# Side-chain edits in a minibinder for a Gordonia HNH endonuclease

The target was an HNH endonuclease from Gordonia, or possibly one domain of it.

Target sequence: MTVRVHVDLDDLDELVRVLTGVVDDLPAITTDLGAALAEAGIAFGIDPAADVLRPRFADAGRMALDALGAVEAVMREHIMRVDAAGEWLRTADICAKPLAGTRGEGLSQ

Starting binder: DKKKKIKLIIKVIAYFAKDVLGDVEAPLDKKLKDLDKKIEKKGDDDKDEKEVLEKIKEDVEKIKQSIADIKKFLEKFLEALKIFKILIKA

Computed backbone of the complex, before any changes:
Amino acid sequence: MTVRVHVDLDDLDELVRVLTGVVDDLPAITTDLGAALAEAGIAFGIDPAADVLRPRFADAGRMALDALGAVEAVMREHIMRVDAAGEWLRTADICAKPLAGTRGEGLSQ
Amino acid sequence: DKKKKIKLIIKVIAYFAKDVLGDVEAPLDKKLKDLDKKIEKKGDDDKDEKEVLEKIKEDVEKIKQSIADIKKFLEKFLEALKIFKILIKA
């Protein structure tokens, strides 16, 4: 009996692991960026040029943090869907076409 | 040091956009091609598996698009930070 579906699922699991690693790094990057932006924003002085630049810097920083959060949310949703679909395929491969043996192993605990 | 802090921010964002996000684009493209080949090989008897593979392909495409979008945005943000770094020198 072929295990071609099994090999494909190992590749899919590796993709999920790689993408999850990228997504899991985003909260730390977002936190570190937020802290650095806050410190840089304080570093603007009190002169008239600083009054113009400080709010623009803060707006750009907030937009960047929001974009990172949005990417994290979208990536996690689709990674989760891929992982769930992969598990469905793995279960279907176990139950697929061969009539050899019982299918009670998952229920026998 | 204000200038040093801005340099650090630039370095972190550039690393993330170029190395972290950029390094997964080629594997994503390869996986999409592999999924297309597997979907093409499935006949009518494998209709349920074919449908799931197509959904996986759609999700991988959306991940790829999100990566491309944020990478482009972060590159524009890096250019803005370089301008701010110059202004702090004064």

All structures and binding changes described here were predicted by computer, and none was measured.

## The binder's second helix

Round 1 combined I56Q and L87I, and the predicted effect was strongly negative. In the starting design, the first reference, binder Ile56 lay against target Leu12 and Ala85, while binder Leu87 met target Leu53. The variant could not be placed reliably on the target, so its contacts are unknown. A polar glutamine may suit that nonpolar patch poorly, but either edit could have been responsible.

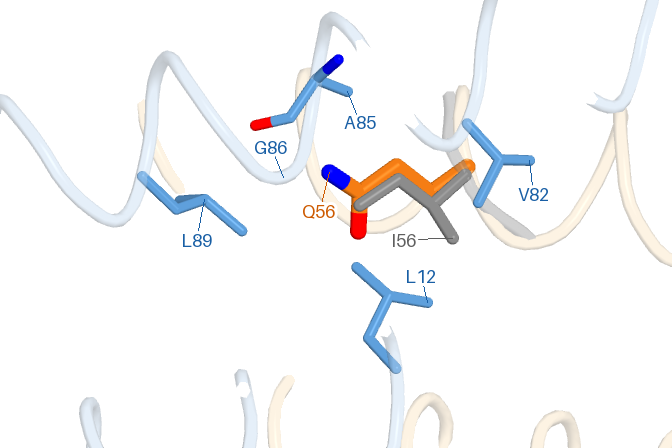
I56Q, with the variant laid onto the earlier design's pose, shows the old side chain in gray, the new one in orange, and target Leu12, Val82, Ala85, Gly86 and Leu89 in blue. Here and below, any dashes link polar atoms that lie close in one sampled model; the description keeps to bonds found in a majority of the models.

## The first helix and the target's Leu15 to Leu33 stretch

In round 2, V12F with K42M was strongly favored by the calculation. Binder Val12 had lacked a consistent partner, whereas the larger Phe12 reached target Ile29. Binder position 42, in the loop, made no lasting contact as either lysine or methionine, and farther away binder Phe84 picked up target Arg56. The new ring is the likelier explanation, although it was never tested alone. Both edits entered the reference.

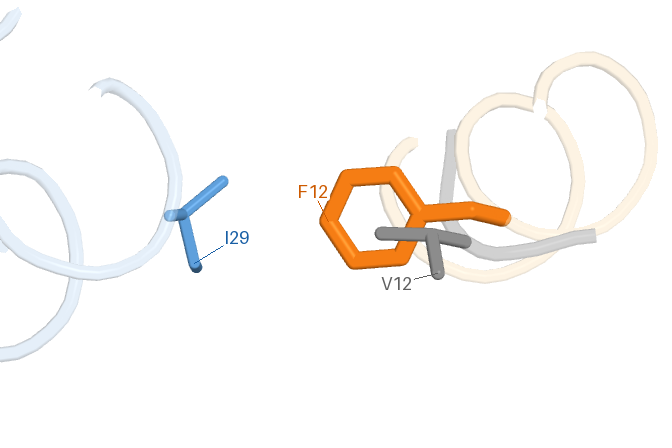
V12F is shown beside target Ile29.

Round 3 tried P27T, with a negative predicted effect. Binder Pro27, in the first helix, had only grazed target Leu15, and threonine found no regular partner. The binder shifted, gaining salt bridges to target Asp11 and Arg4 but losing contacts with target Val22, Leu37 and Ala43. Proline's rigid ring may have mattered more for the binder's shape than for direct contact, and it stayed.

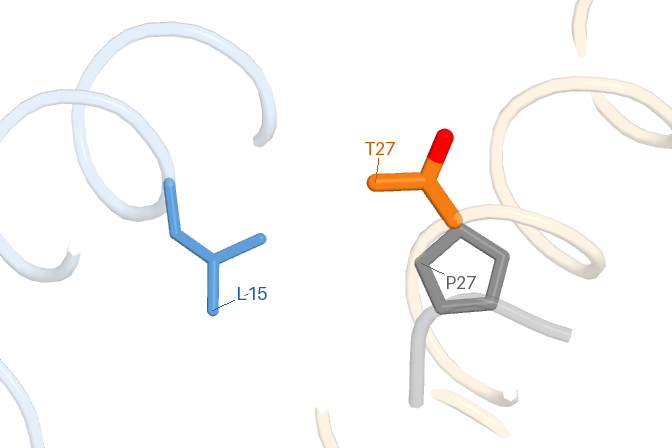
P27T is shown near target Leu15.

The calculation favored F16I in round 4. Binder Phe16 had touched target Leu26 and Ile29, and isoleucine kept only Ile29. Its neighbors rearranged, however: binder Phe12 added target Asp32 and Leu33, and binder Val20 moved from target Val22 to Ile29. A smaller side chain probably let this part of the helix settle more snugly. The variant became the reference.

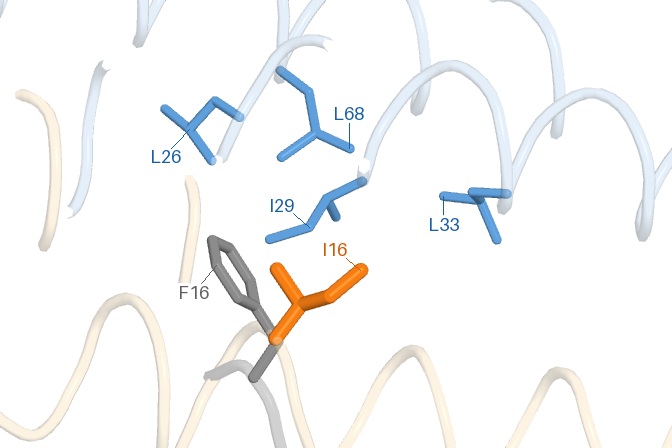
F16I is shown among target Leu26, Ile29, Leu33 and Leu68.

## Contacts along both helices

L28V and L53F, in round 5, left predicted binding about the same. Shortening binder Leu28 gave up target Leu15 but preserved Leu19. On the second helix, binder Phe53 met target Leu89 just as leucine had. Binder Lys38 also came close to the similarly charged target Arg4. The reference was unchanged.

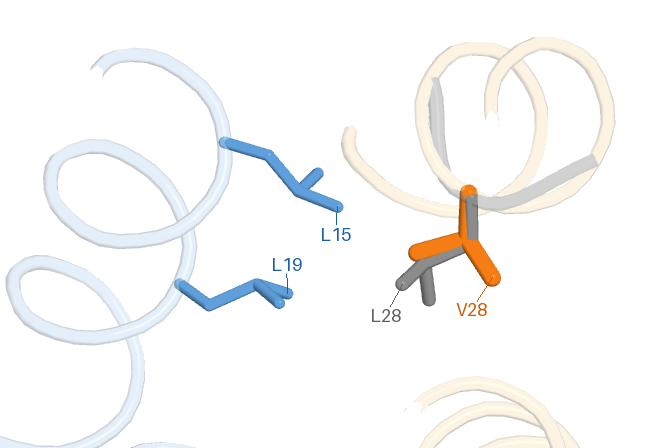
L28V is shown with target Leu15 and Leu19.

Round 6 paired P27R with L87I and was heavily disfavored. Binder Arg27 reached target Val18, and binder Ile87 still touched target Leu53, but the pose shifted. Binder Lys5, Ile9 and Phe12 lost target Ala40, Leu37 and Leu33, respectively, despite new contacts elsewhere. Both replacements of Pro27 had now come with a displaced binder. Yet L87I had appeared in both large losses, so the blame could not be assigned.

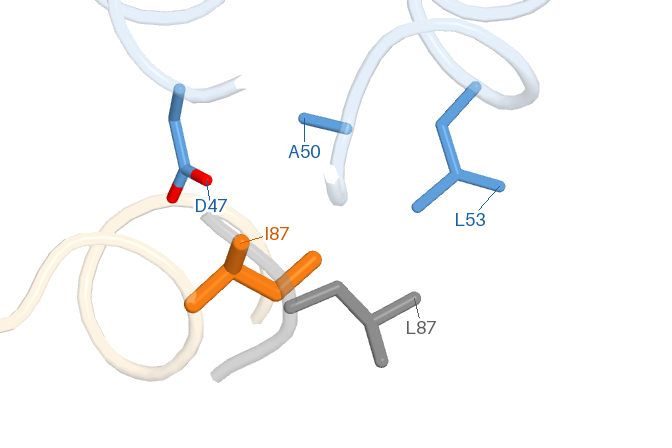
L87I is shown near target Asp47, Ala50 and Leu53.

For K31R with F73I, in round 7, the predicted effect was negative. Binder Lys31 had hydrogen-bonded to the backbone of target Asp8 and rested against Leu12 and Leu15. Arginine kept Leu15 and exchanged the others for a salt bridge with target Asp11. Binder Phe73 had covered target Met63, Ala64 and Ala67, while isoleucine reached only Ala67. Binder Lys5 also lost its salt bridge to target Glu39. The new charge pair apparently did not offset these losses.

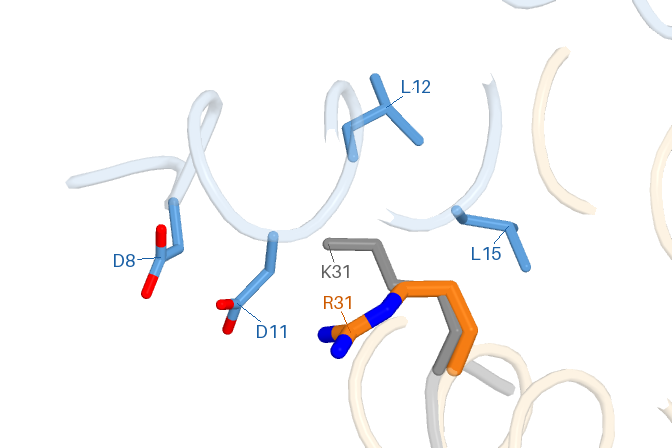
K31R is shown with target Asp8, Asp11, Leu12 and Leu15.

Round 8 brought L53W and I67L, and the calculation was essentially indifferent. Tryptophan extended the reach of binder position 53 from target Leu89 to Asp8, Leu9 and Leu12 as well. Binder Leu67 met target Met75 as isoleucine had. The contacts do not explain why the broader coverage brought no gain, and neither edit was kept.

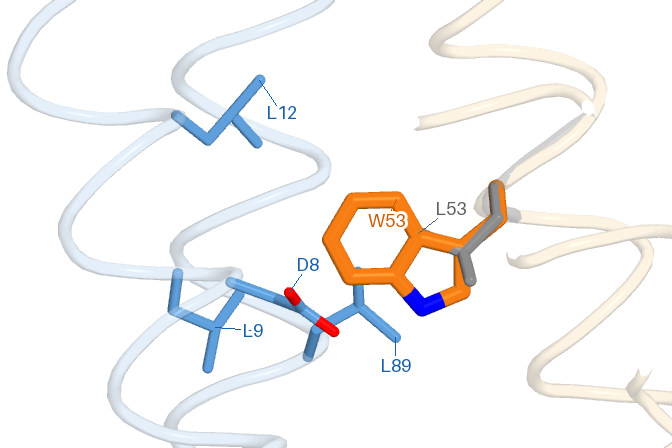
L53W is shown with target Asp8, Leu9, Leu12 and Leu89.

The round 9 trio of V20S, V24L and I56V was disfavored. Binder Val20 had leaned on target Ile29, which the small, polar serine merely brushed. Binder position 24 switched from target Leu19 to Val22, and position 56 traded target Leu12 and Ala85 for Val82. Binder Leu28 and Lys31 also let go of target Leu19 and Leu12, respectively. Thinner packing around those leucines plausibly contributed, though no single edit was isolated.

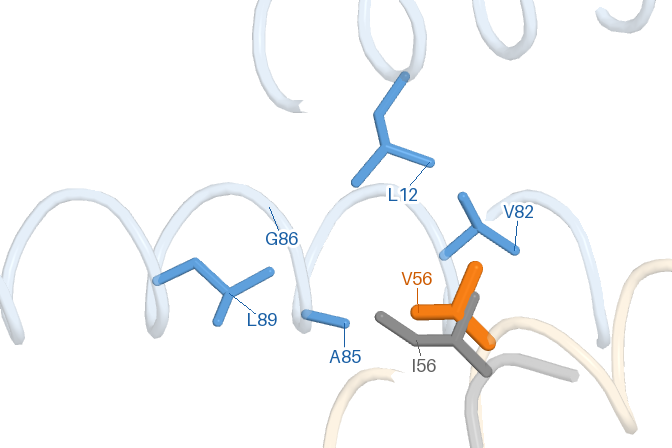
I56V is shown with target Leu12, Val82, Ala85, Gly86 and Leu89.

## Around target Phe44 and Phe57

Round 10 introduced K2A, F77V and F84I, with a positive predicted effect. Binder Ala2 kept target Ala43 and added Phe44. Binder Val77 touched target Ala60 and Met63, where phenylalanine had spanned Leu37, Ala60, Gly61 and Ala64. Binder Ile84 retained target Leu53, Arg56 and Phe57.

Meanwhile, binder Ile6 and Ile9 both reached target Phe57, and binder Ile16 reached target Leu68. Removing bulk may have let the first helix draw closer. The credit belongs to the three edits as a group, and all joined the reference.

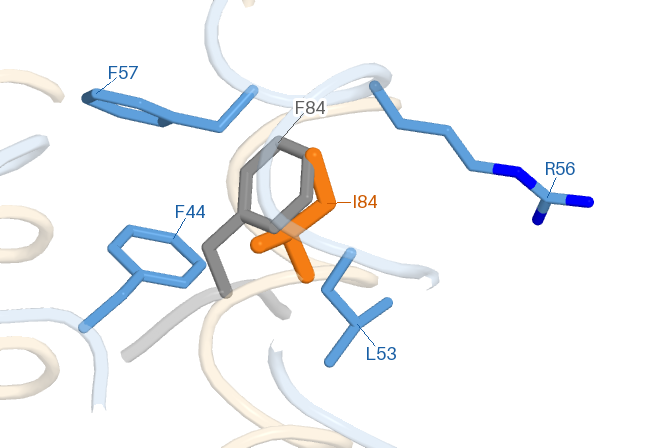
F84I is shown with target Phe44, Leu53, Arg56 and Phe57.

## The margins of the interface

L28I, D34F and L87F had little net predicted effect in round 11. Binder Ile28 held target Leu19 but lost Leu15. Replacing binder Asp34 removed a negative charge near target Asp11, though the new ring only skimmed target Asp8. Binder Phe87 sat more loosely against target Leu53 than leucine had. Small gains and losses may have canceled, and the reference stood.

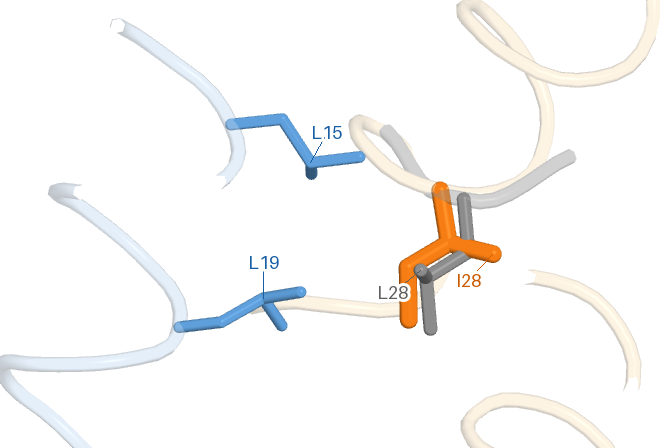
L28I is shown with target Leu15 and Leu19.

In round 12, K31F with K62A was neither favored nor disfavored. Binder Lys31 by then formed a salt bridge with target Asp11. Phenylalanine gave up that charge pairing but still touched Asp11, Leu12 and Leu15. Binder Ala62 stayed against target His78, as lysine had. Neither positive charge seemed essential, but the edits were not adopted.

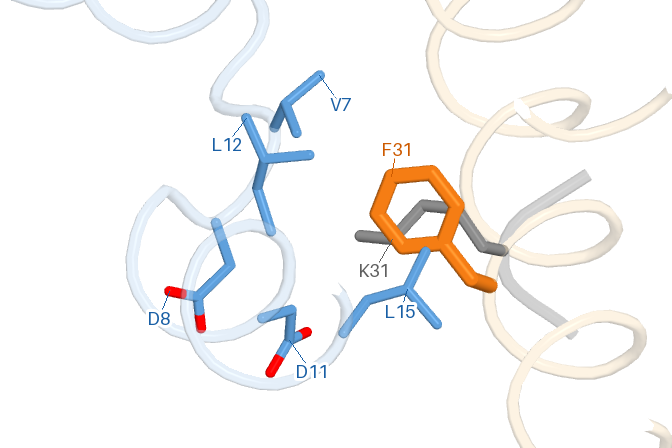
K31F is shown with target Val7, Asp8, Asp11, Leu12 and Leu15.

Round 13 tested I88V alone, and the prediction hardly moved. Near the end of the binder's second helix, valine preserved isoleucine's contact with target Phe44 and added Leu53, while binder Ile84 also reached Phe44. The site appeared to accept either branched side chain, and isoleucine remained.

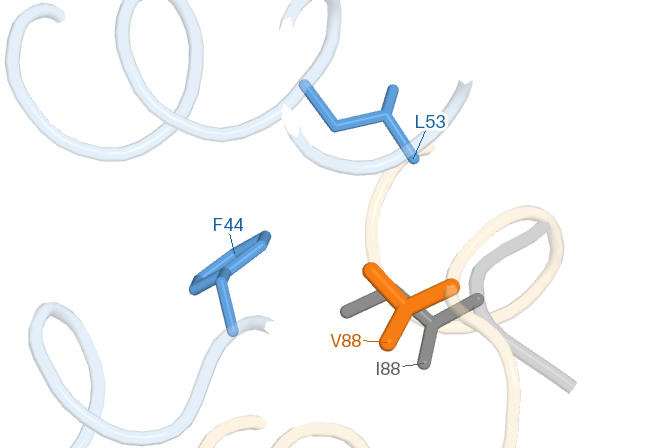
I88V is shown with target Phe44 and Leu53.

I9V, K38L and D59Y came out about level with the reference in round 14. Binder Val9 kept target Ala36 and Leu37 but fell short of Phe57. Leucine at binder position 38 lost lysine's hydrogen bond to the backbone of target His6. Binder Tyr59 still lay against target His78, Arg81 and Val82, without aspartate's hydrogen bond to His78 or salt bridge to Arg81. Its broad ring may have compensated, but nothing was carried forward.

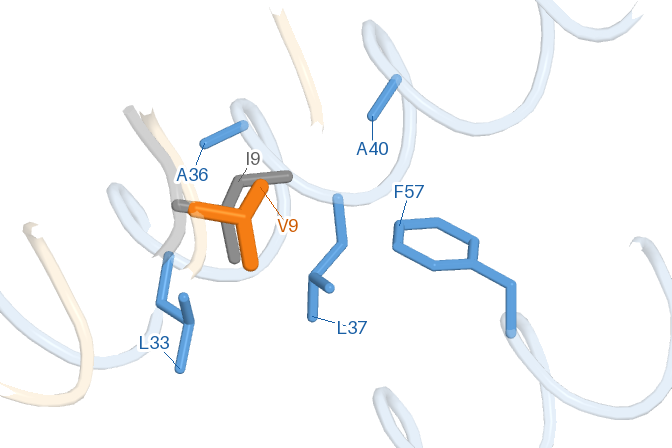
I9V is shown with target Leu33, Ala36, Leu37, Ala40 and Phe57.

## Near the target's terminal segments

Round 15 combined V52I and I88A, for a roughly neutral predicted effect. Binder Ile52 met the same target residues as valine: Ala85, Trp88 and Leu89. Binder Ala88 lost target Phe44 and only just reached Leu53. This suggested that position 88 contributed little, unless Ile52 masked a loss. Both edits were set aside.

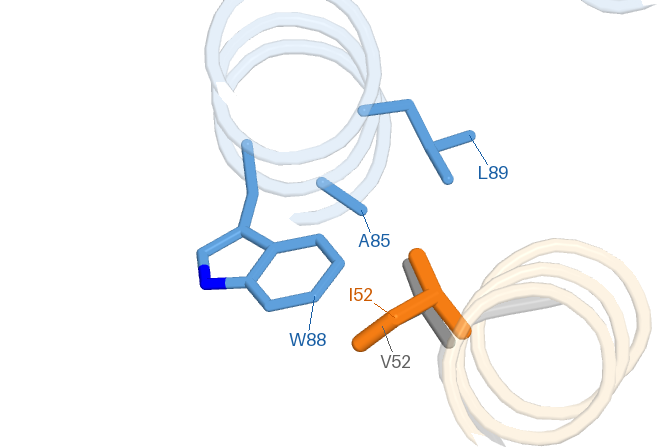
V52I is shown with target Ala85, Trp88 and Leu89.

The calculation showed no clear preference for K31I, L53Y and L81V in round 16. Binder Ile31 lost the salt bridge but touched target Val7, Asp11, Leu12 and Leu15. Binder Tyr53 firmed up leucine's faint contacts with target Val7 and Leu89, while binder Val81 drew back from target Phe57 and Ala60. Better packing at one end may have balanced looser packing at the other, and the reference held.

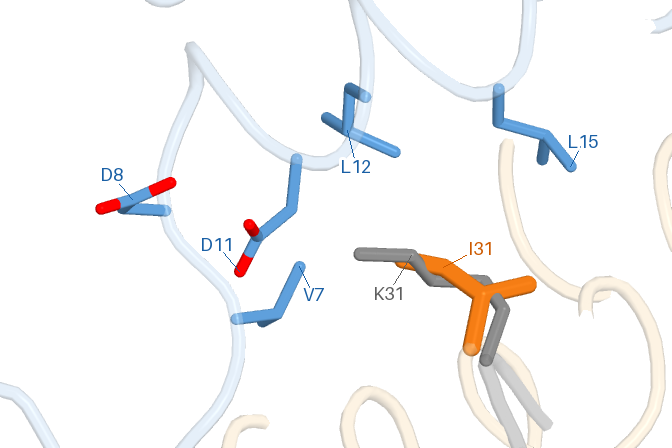
K31I is shown with target Val7, Asp8, Asp11, Leu12 and Leu15.

With A2W, L53V and D59L, round 17 had a negative predicted effect. Binder Trp2 found only alanine's partners, target Ala43 and Phe44, and binder Val53 touched target Val7 and Leu89. Binder Leu59 remained beside target His78, Arg81 and Val82 without aspartate's polar bonds. Tyrosine had lost those bonds too, in a neutral round, so their loss is not a sufficient explanation. The bulk at position 2 was another possible cause.

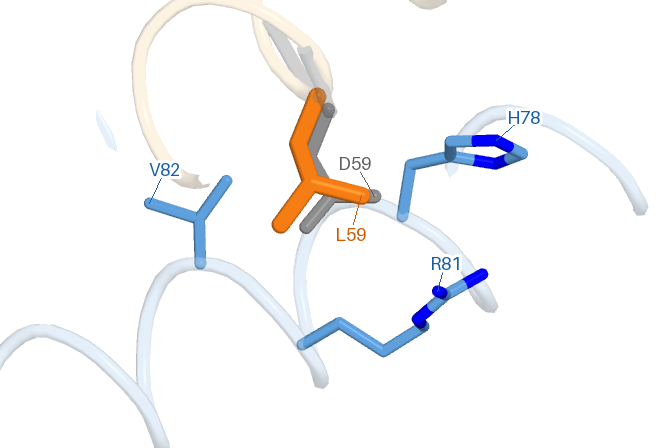
D59L is shown with target His78, Arg81 and Val82.

## What the target wants from a binder

The best design was the reference from round 10, carrying K2A, V12F, F16I, K42M, F77V and F84I. The calculation strongly favored it over the start and modelled its interface with confidence.

Final binder: DAKKKIKLIIKFIAYIAKDVLGDVEAPLDKKLKDLDKKIEKMGDDDKDEKEVLEKIKEDVEKIKQSIADIKKFLEKVLEALKIIKILIKA

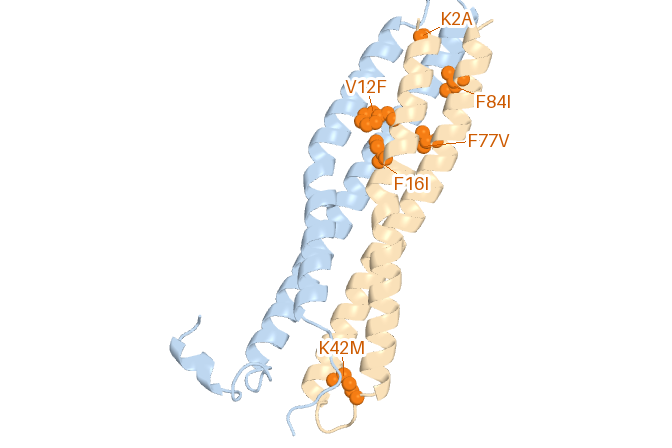
The whole final complex shows the target in pale blue and the binder in pale orange, with side chains that differ from the start as orange spheres.

The predictions favored a largely nonpolar face across both binder helices, with side chains sized to fit together. Around target Ile29 and Leu33, that meant an aromatic ring at binder position 12 and the smaller Ile16, alongside Val20. Around target Phe44, Phe57 and Ala60, they favored the compact set of Ala2, Val77 and Ile84, with binder Ile6 and Ile9 reaching Phe57.

The second helix supplied the other main contacts: binder Val52 and Ile56 at target Ala85, Ile63 and Ile67 at target Met75, and Phe73 at target Met63 and Ala67. Binder Asp59 complemented target His78 and Arg81, though its charge was not shown to be necessary. Binder positions 31, 53 and 88 accepted several side chains in neutral rounds, without a predicted gain.

The clearest change to avoid was replacing binder Pro27. The predictions also argued against L87I, polar residues at binder positions 20 and 56, and smaller side chains at 56 and 73, although these were seen only in combination with other edits. Extra bulk or a new salt bridge did not guarantee better predicted binding, so each side chain is best judged by how the whole binder sits afterward.